Side-chain replacements in a nanobody against an ACT domain-containing protein

This site on an ACT domain-containing protein from Lentisphaerota asks a binder to cover hydrophobic side chains on strands and loops while accommodating the acidic and basic groups around them. All structures and binding outcomes here are computed, and none comes from an experiment.

Target sequence: MAIRQLSIFLENRVGRLASVAKALGDAGINIRGLSVADTKDFGILRLIVDDVVAAENVLRSHDTVCQINDVTAVDVDNQPGGLAKVLTALNEAAVNVEYMYAIAEPKGVRPVMIFRFGDAKDAAMAALQKAGVHLYDEQDLLGK

Starting nanobody, numbered sequentially along its chain: EVQLVESGGGLVQAGGSLRLSCVASGITLDGKLIAWYRQPPGNERDWVATIIRDATYYADSVKGRFTVSRDNAKNTLYLQMNSLEPEDTATYYCWDDDYNIWGQGTLVTVSS

Predicted starting complex, target first:
């Protein structure tokens, strides 16, 4: 079960992030979650949006090249230790997490974490399901 | 298993040229965000160049001298390095954003 993420290369990051956010906002596209992975020379902006096809088209019309990646949306108990439970299950299965970030405004009251597992994805999903952790699809996550 | 393997490094005189290759297996490079980095001896790893789809980006220190390209039929990323300077001496790595994996590196030594 995969969620589509936009990945955007940001050279000379001053003002560029704001321009991307403005372009999406002007087009009525809601940013559900984001993460910035920085190096000293560039950044990669990762976005979960409610309409990835529309977002890609808007960014292209603003001369912004992006990549669509598959990520996993994981339900996290909204109580102390909820994230630790998920991470412990992954660690016990020896699964490496390439990166993760939170959805800024999750549907309902439960936190949702976005994970990228790389080539360990199948093992990660099996370990989470064995631990009773719910995984979202796009309809569950982005539906209304 | 996803792997990136760099090759083409070696000893070259200042002002010379060298072409590095990064062969991918287990993933398709077409359309992906792939980058070249380098690590000078005793220093941090520095970004060199990035390719995503048809767009290319370069660090200021290499702009105009280095060219990144991709051969999708060979699943290979290239770095053409011209007008090499001793400061370009480093181990060169390719990196894939989607899987966050690095190659083993290939050493380039530029002598004066």
């Amino acid at each position: 079960m995969a969620i589509r993420q936009l990945s955007i290369f940001l050279e000379n990051r001053v003002g560029r992030l704001a321009s991307v956010a403005k372009a999406l906002g002007d087009a009525g596209i809601n940013i559900r979650g984001l993460s910035v992975a920085d190096t000293k020379d560039f950044g990669i902006l990762r976005l979960i949006v409610d309409d990835v096809v529309a977002a890609e088209n808007v960014l292209r019309s603003h001369d912004t090249v992006c990549q669509i990646n598959d990520v996993t949306a994981v339900d996290v108990d909204n109580q102390p230790g909820g994230l630790a439970k998920v991470l412990t299950a992954l660690n016990e299965a020896a699964v490496n997490v390439e990166y993760m970030y939170a959805i800024a405004e999750p549907k309902g009251v439960r936190p949702v974490m976005i994970f990228r597992f790389g080539d360990a994805k199948d093992a990660a999903m099996a370990a989470l399901q064995k631990a009773g952790v719910h995984l979202y699809d796009e309809q569950d996550l982005l539906g209304k | 298993e996803v792997q990136l393997v760099e090759s083409g490094g070696g000893l070259v005189q200042a002002g010379g040229s060298l072409r590095l290759s990064c062969v991918a297996s287990g993933i398709t490079l077409d359309g992906k965000l792939i980058a070249w980095y380098r690590q000078p001896p005793g220093n941090e790893r520095d970004w060199v160049a990035t390719i995503i789809r048809d767009a290319t980006y370069y660090a200021d220190s290499v702009k105009g001298r280095f060219t990144v390209s991709r051969d999708n039929a060979k699943n290979t990323l290239y770095l053409q390095m011209n007008s090499l300077e001793p400061e370009d001496t480093a181990t060169y790595y390719c990196w894939d954003d989607d899987y966050n994996i690095w190659g083993q590196g290939t050493l380039v030594t530029v002598s004066s």

The first mutant, G31S+Y57L, is predicted to impair binding. Binder Gly31 only grazes target Gln67, whereas Tyr57 in CDR2 rests against target Phe9 and Glu11. Leucine may cover them less well than a ring, although the mutant has no reliable pose.

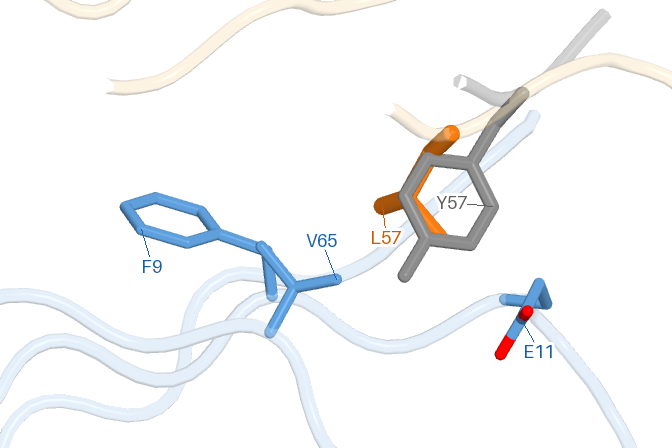
Y57L near target Phe9, Glu11 and Val65, with the old side chain gray, the new one orange and target residues blue. The close-ups each come from a single predicted structure, whose polar contacts are dashed; the text counts only contacts that most of the models share.

L33Y+D98G is also predicted to impair binding. Binder Leu33 in CDR1 meets target Phe9 and Ile44, while Asp98 in CDR3 hydrogen-bonds to target Asn69 and forms a salt bridge with Arg116. Tyrosine may crowd the hydrophobic patch and glycine may loosen the loop, but the new contacts are uncertain.

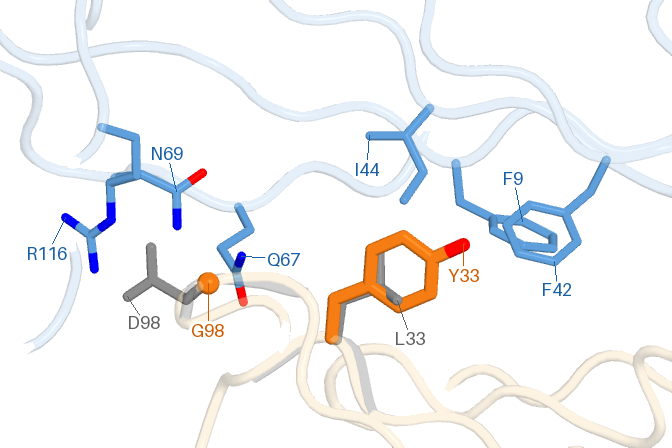
L33Y+D98G laid onto the earlier pose, with target Phe9, Ile44, Asn69 and Arg116.

With D97N+N100K, predicted binding weakens. In CDR3, Asp97 touches target Ile44 and pairs with Arg46, and Asn100 lies against target Glu98. No dependable pose emerges, so any cost of neutralizing the aspartate is an inference.

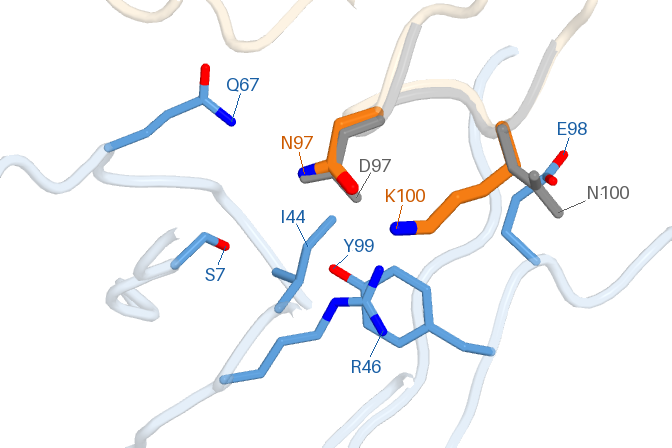
D97N+N100K laid onto the earlier pose, with target Ile44, Arg46 and Glu98.

L33I+I34V leaves predicted binding about the same. Binder Ile33 keeps the contact with target Ile44 and the backbone hydrogen bond to Gln67 but loses Phe9, while binder position 34 has no steady contact either way. CDR3 also loses its backbone bond to target Arg116 and its contact with Glu98, apparently at little net cost. The replacements are not kept.

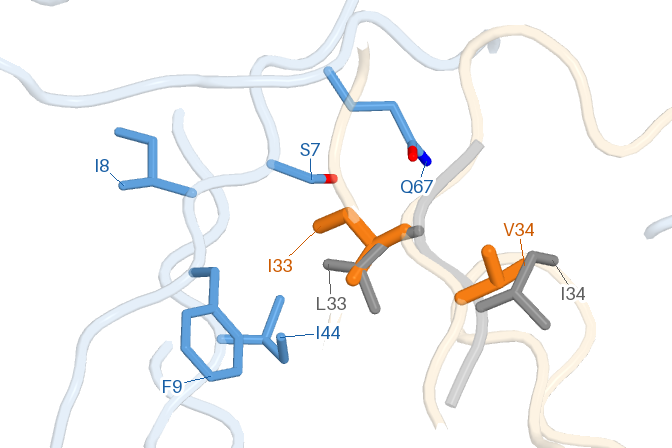
L33I+I34V near target Phe9, Ile44 and Gln67.

The mutant W95Y+D98G is predicted to impair binding. It shrinks the CDR3 ring that lies on target Ile44 and removes the carboxylate paired with target Arg116. Either could matter, and the mutant cannot be placed with confidence.

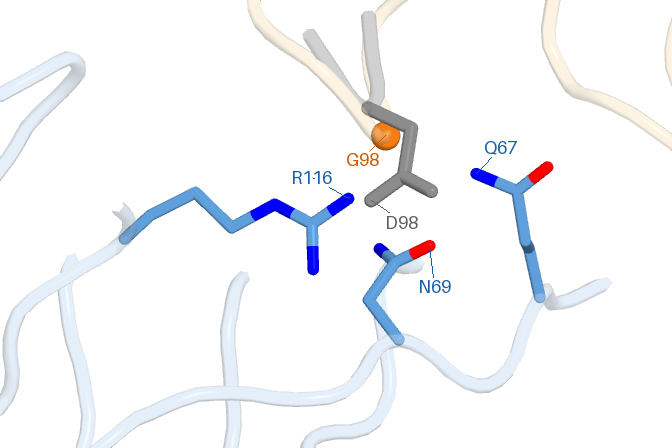
D98G beside target Gln67, Asn69 and Arg116.

Combining Y57G+D97Y is predicted to impair binding. Glycine strips away the ring covering target Phe9 and Glu11, and tyrosine removes the charge facing target Arg46. Without a trustworthy pose, their effects cannot be traced.

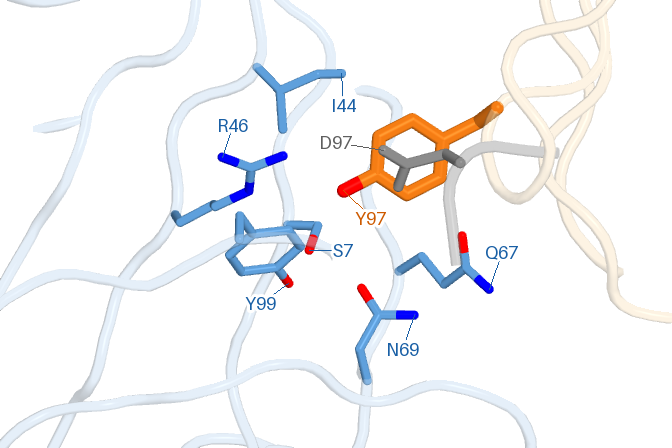
D97Y among target Ser7, Ile44 and Arg46.

For Y57R+Y99F, the prediction is weaker binding, with an uncertain pose. Arginine could in principle pair with target Glu11, but it gives up aromatic packing against Phe9. Binder Tyr99, which touches target Gly118, loses only its hydroxyl.

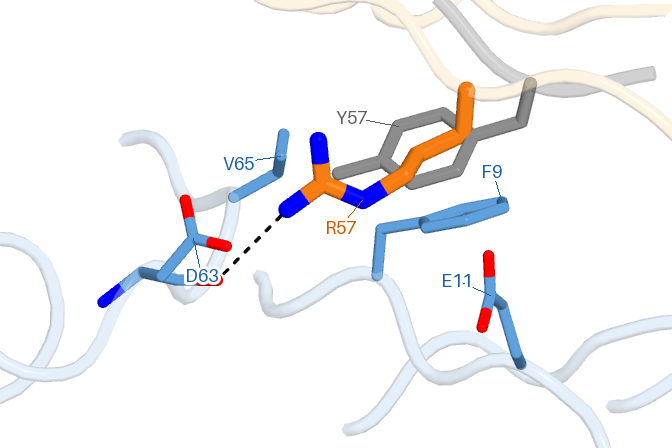
Y57R near target Phe9, Glu11 and Asp63.

I52M+D98Y is predicted to impair binding. Binder Ile52 in CDR2 sits against target Val65 and Cys66, and methionine is longer and more flexible. Tyrosine cannot reproduce the salt bridge to target Arg116. Where either new side chain settles is unresolved.

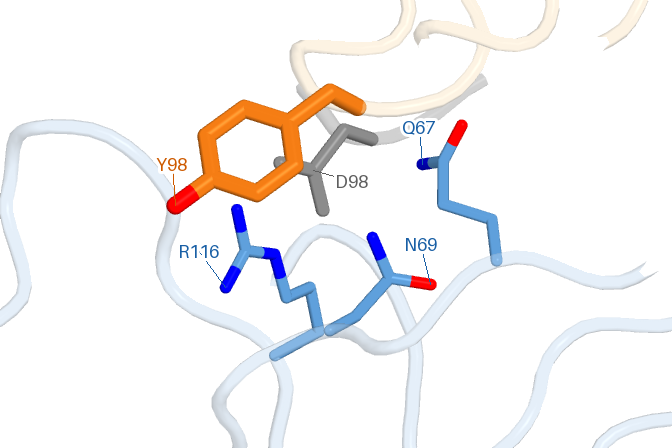
D98Y beside target Gln67, Asn69 and Arg116.

Predicted binding also declines with Y57F+Y99S. Phenylalanine retains the ring that meets target Phe9 and Glu11, while serine removes the one beside target Gly118. The missing hydroxyl at binder position 57 may matter, but no reliable structure supports this.

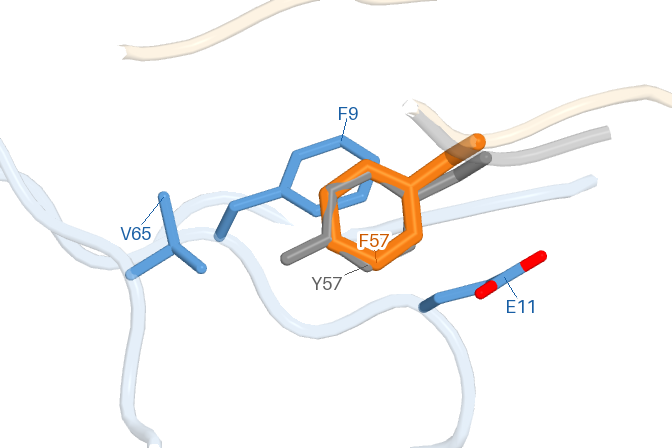
Y57F near target Phe9, Glu11 and Val65.

The CDR2 pair T50V+R53L is predicted to impair binding. Binder Thr50 touches target Phe9. Binder Arg53 forms a salt bridge with Glu56 on a target helix and hydrogen-bonds to the Cys66 backbone. A leucine side chain can do neither, which may help explain the poorly defined pose.

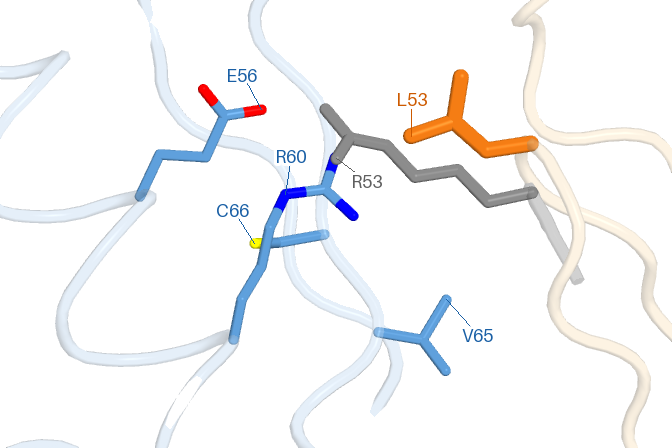
R53L with target Glu56, Arg60, Val65 and Cys66.

L33T+D98N is expected to impair binding as well. Threonine offers less hydrophobic surface to target Phe9 and Ile44, and asparagine offers no charge to target Arg116. The model leaves their contacts undetermined.

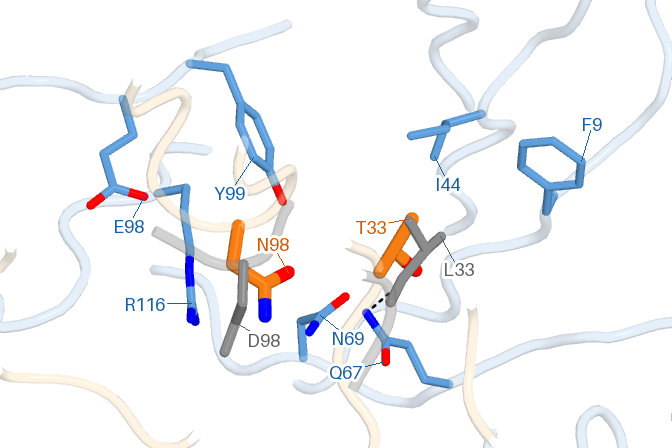
L33T+D98N with target Phe9, Ile44, Asn69 and Arg116.

R53K+D98S makes little difference to predicted binding. Binder Lys53 preserves the links to target Glu56, Val65 and Cys66. Binder Ser98 loses the salt bridge to target Arg116 but keeps the backbone bond to it and hydrogen-bonds to Gln67 and Asn69, suggesting that the charge is dispensable in this combination. The starting nanobody remains the best design so far.

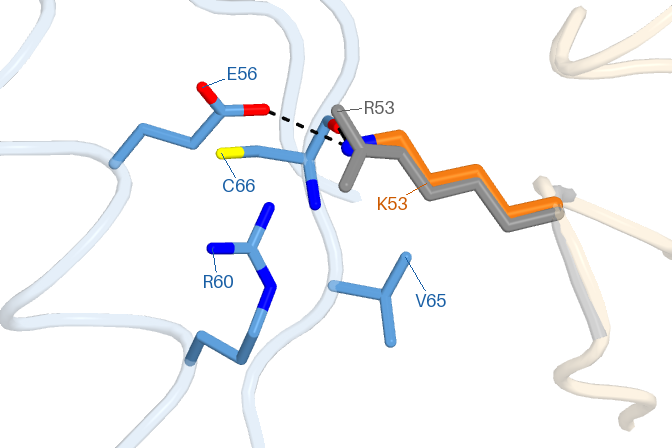
R53K with target Glu56, Arg60, Val65 and Cys66.

R53S+D97R is predicted to impair binding. Serine gives up the salt bridge to target Glu56, and arginine brings a positive charge to the position facing target Arg46. Repulsion is plausible, though the pose is too uncertain to show it.

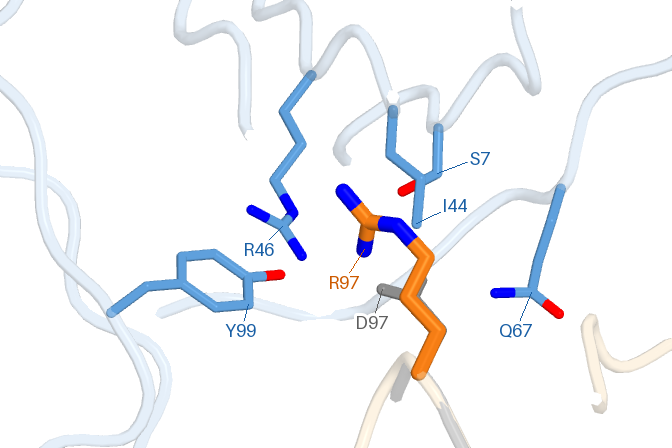
D97R laid onto the earlier pose, with target Ser7, Ile44 and Arg46.

R53K+D97Y is predicted to improve binding greatly and becomes the best design so far. In place of the aspartate's salt bridge, binder Tyr97 hydrogen-bonds to target Ser7 and Arg46 and lies against Ser7 and Ile44. Binder Lys53 still engages target Glu56 and Cys66. Elsewhere, binder Ile52 gains target Gln67, binder Leu33 and Trp95 leave target Ile44, and binder Tyr99 leaves target Gly118.

A ring with a polar tip plausibly suits this partly hydrophobic, partly polar strand surface. Neither replacement is tested alone, however, and the poorer result of Y57G+D97Y suggests that any benefit depends on the rest of the interface.

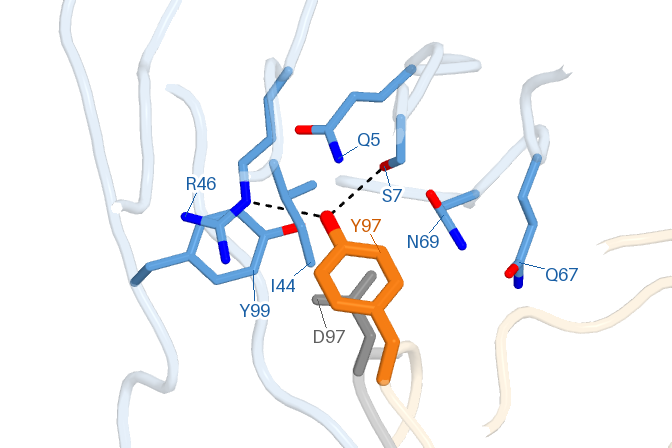
D97Y among target Gln5, Ser7, Ile44 and Arg46.

On this new background, Y97H+D98L is predicted to impair binding severely. Histidine may be too short to bridge target Ser7 and Arg46, and leucine lacks the polar group that engages target Asn69 and Arg116. No dependable pose is available to check either idea.

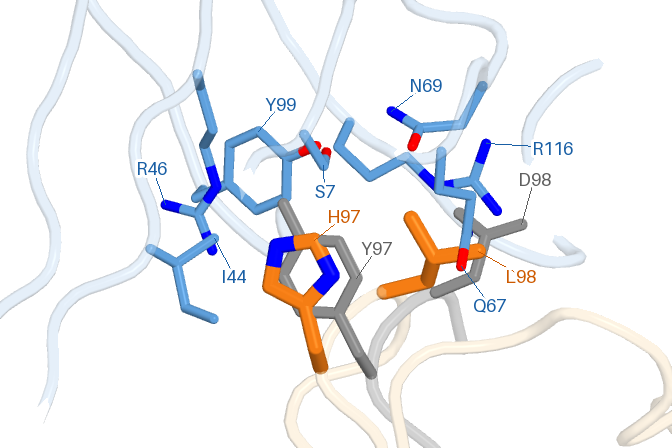
Y97H+D98L with target Ser7, Arg46, Asn69 and Arg116.

T50D+D98L likewise brings a large predicted loss of binding. Aspartate puts a charge where threonine meets the nonpolar ring of target Phe9, and leucine again removes the partner of target Asn69 and Arg116. The shared leucine is a suspect in both large losses, but neither mutant isolates it or yields a clear pose.

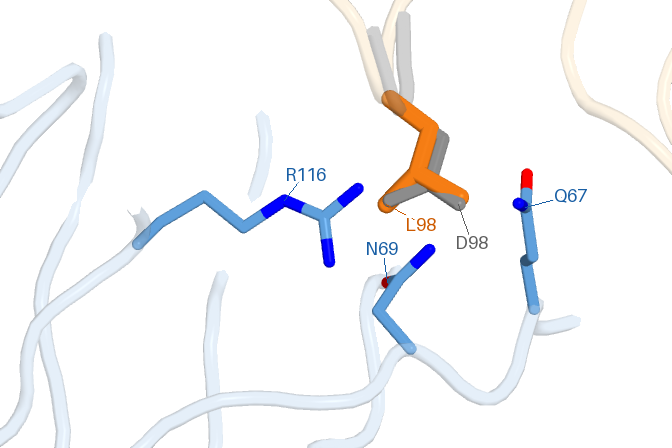
D98L laid onto the earlier pose, with target Gln67, Asn69 and Arg116.

I52L+Y99K is predicted to improve binding, and both replacements are carried forward. Binder Leu52 touches target Val65, Cys66 and Gln67, just as isoleucine does. Binder Lys99 only brushes target Glu98 and Asp119, and binder Asn100 loses a hydrogen bond to that glutamate. A better leucine fit or attraction between lysine and the acids is possible, but the contacts do not explain the gain.

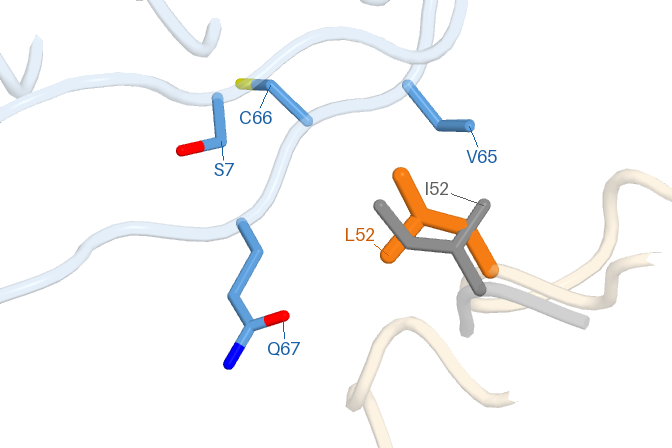
I52L against target Val65, Cys66 and Gln67.

L33I+Y58R leaves predicted binding essentially unchanged and is not kept. The pose shifts, and binder Ile33 trades target Phe9 and Gln67 for Ile44, while binder position 58 makes no steady contact before or after. CDR2 loses its hold on target Cys66. New hydrogen bonds, from binder Gly31 to target Gln67 and binder Tyr37 to target Asp41, may compensate.

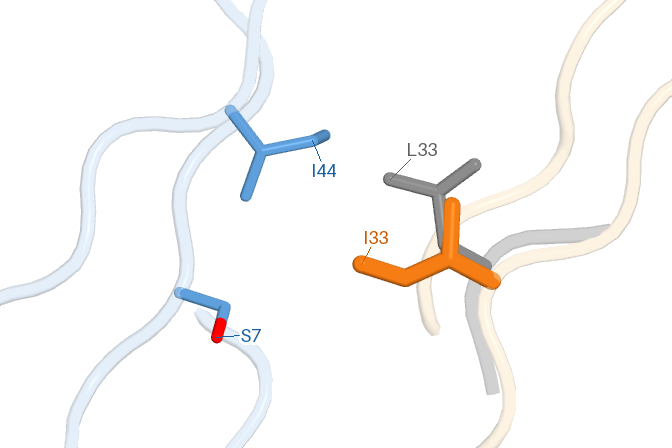
L33I near target Ser7 and Ile44, with the old binder laid onto the new pose.

The best design overall carries I52L+R53K+D97Y+Y99K. It is predicted to bind far better than the starting nanobody, with moderate confidence in the modelled interface.

Final sequence: EVQLVESGGGLVQAGGSLRLSCVASGITLDGKLIAWYRQPPGNERDWVATILKDATYYADSVKGRFTVSRDNAKNTLYLQMNSLEPEDTATYYCWDYDKNIWGQGTLVTVSS

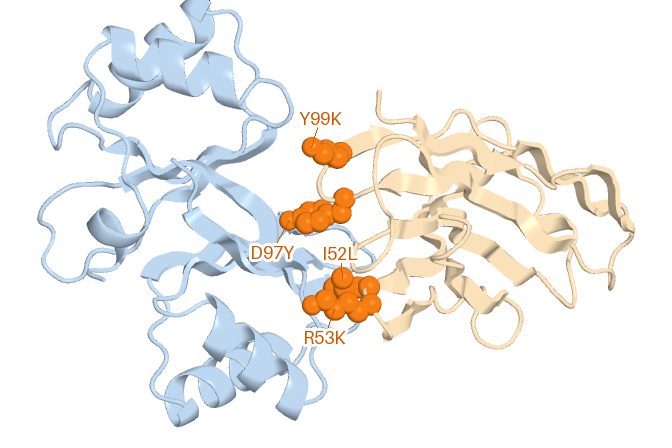
The whole final complex, with the target pale blue, the binder pale orange and side chains that differ from the start as orange spheres.

The predictions favor a binder that covers target Phe9 with Leu33, Trp47, Thr50 and Tyr57, and target Phe42 with framework Tyr37 and Trp47. In CDR2, they favor an aliphatic side chain such as Leu52 against target Val65 through Gln67, and a positive residue at position 53 that reaches target Glu56 and the Cys66 backbone. In the final model, binder Asp54 and Lys63 add salt bridges to target Arg60 and Glu11. In CDR3, the favored arrangement has Tyr97 spanning target Ser7, Ile44 and Arg46, and a small hydrogen-bonding residue, aspartate or possibly serine, at position 98 beside target Asn69 and Arg116. Lysine is accommodated at binder position 99.

The predictions disfavor mutants that replace binder Tyr57, remove the positive charge at 53, or put glycine, leucine or tyrosine at 98. They also disfavor those with a positive charge facing target Arg46 or an acid against target Phe9. Because every mutant carries two replacements, each of these preferences is inferred from combinations.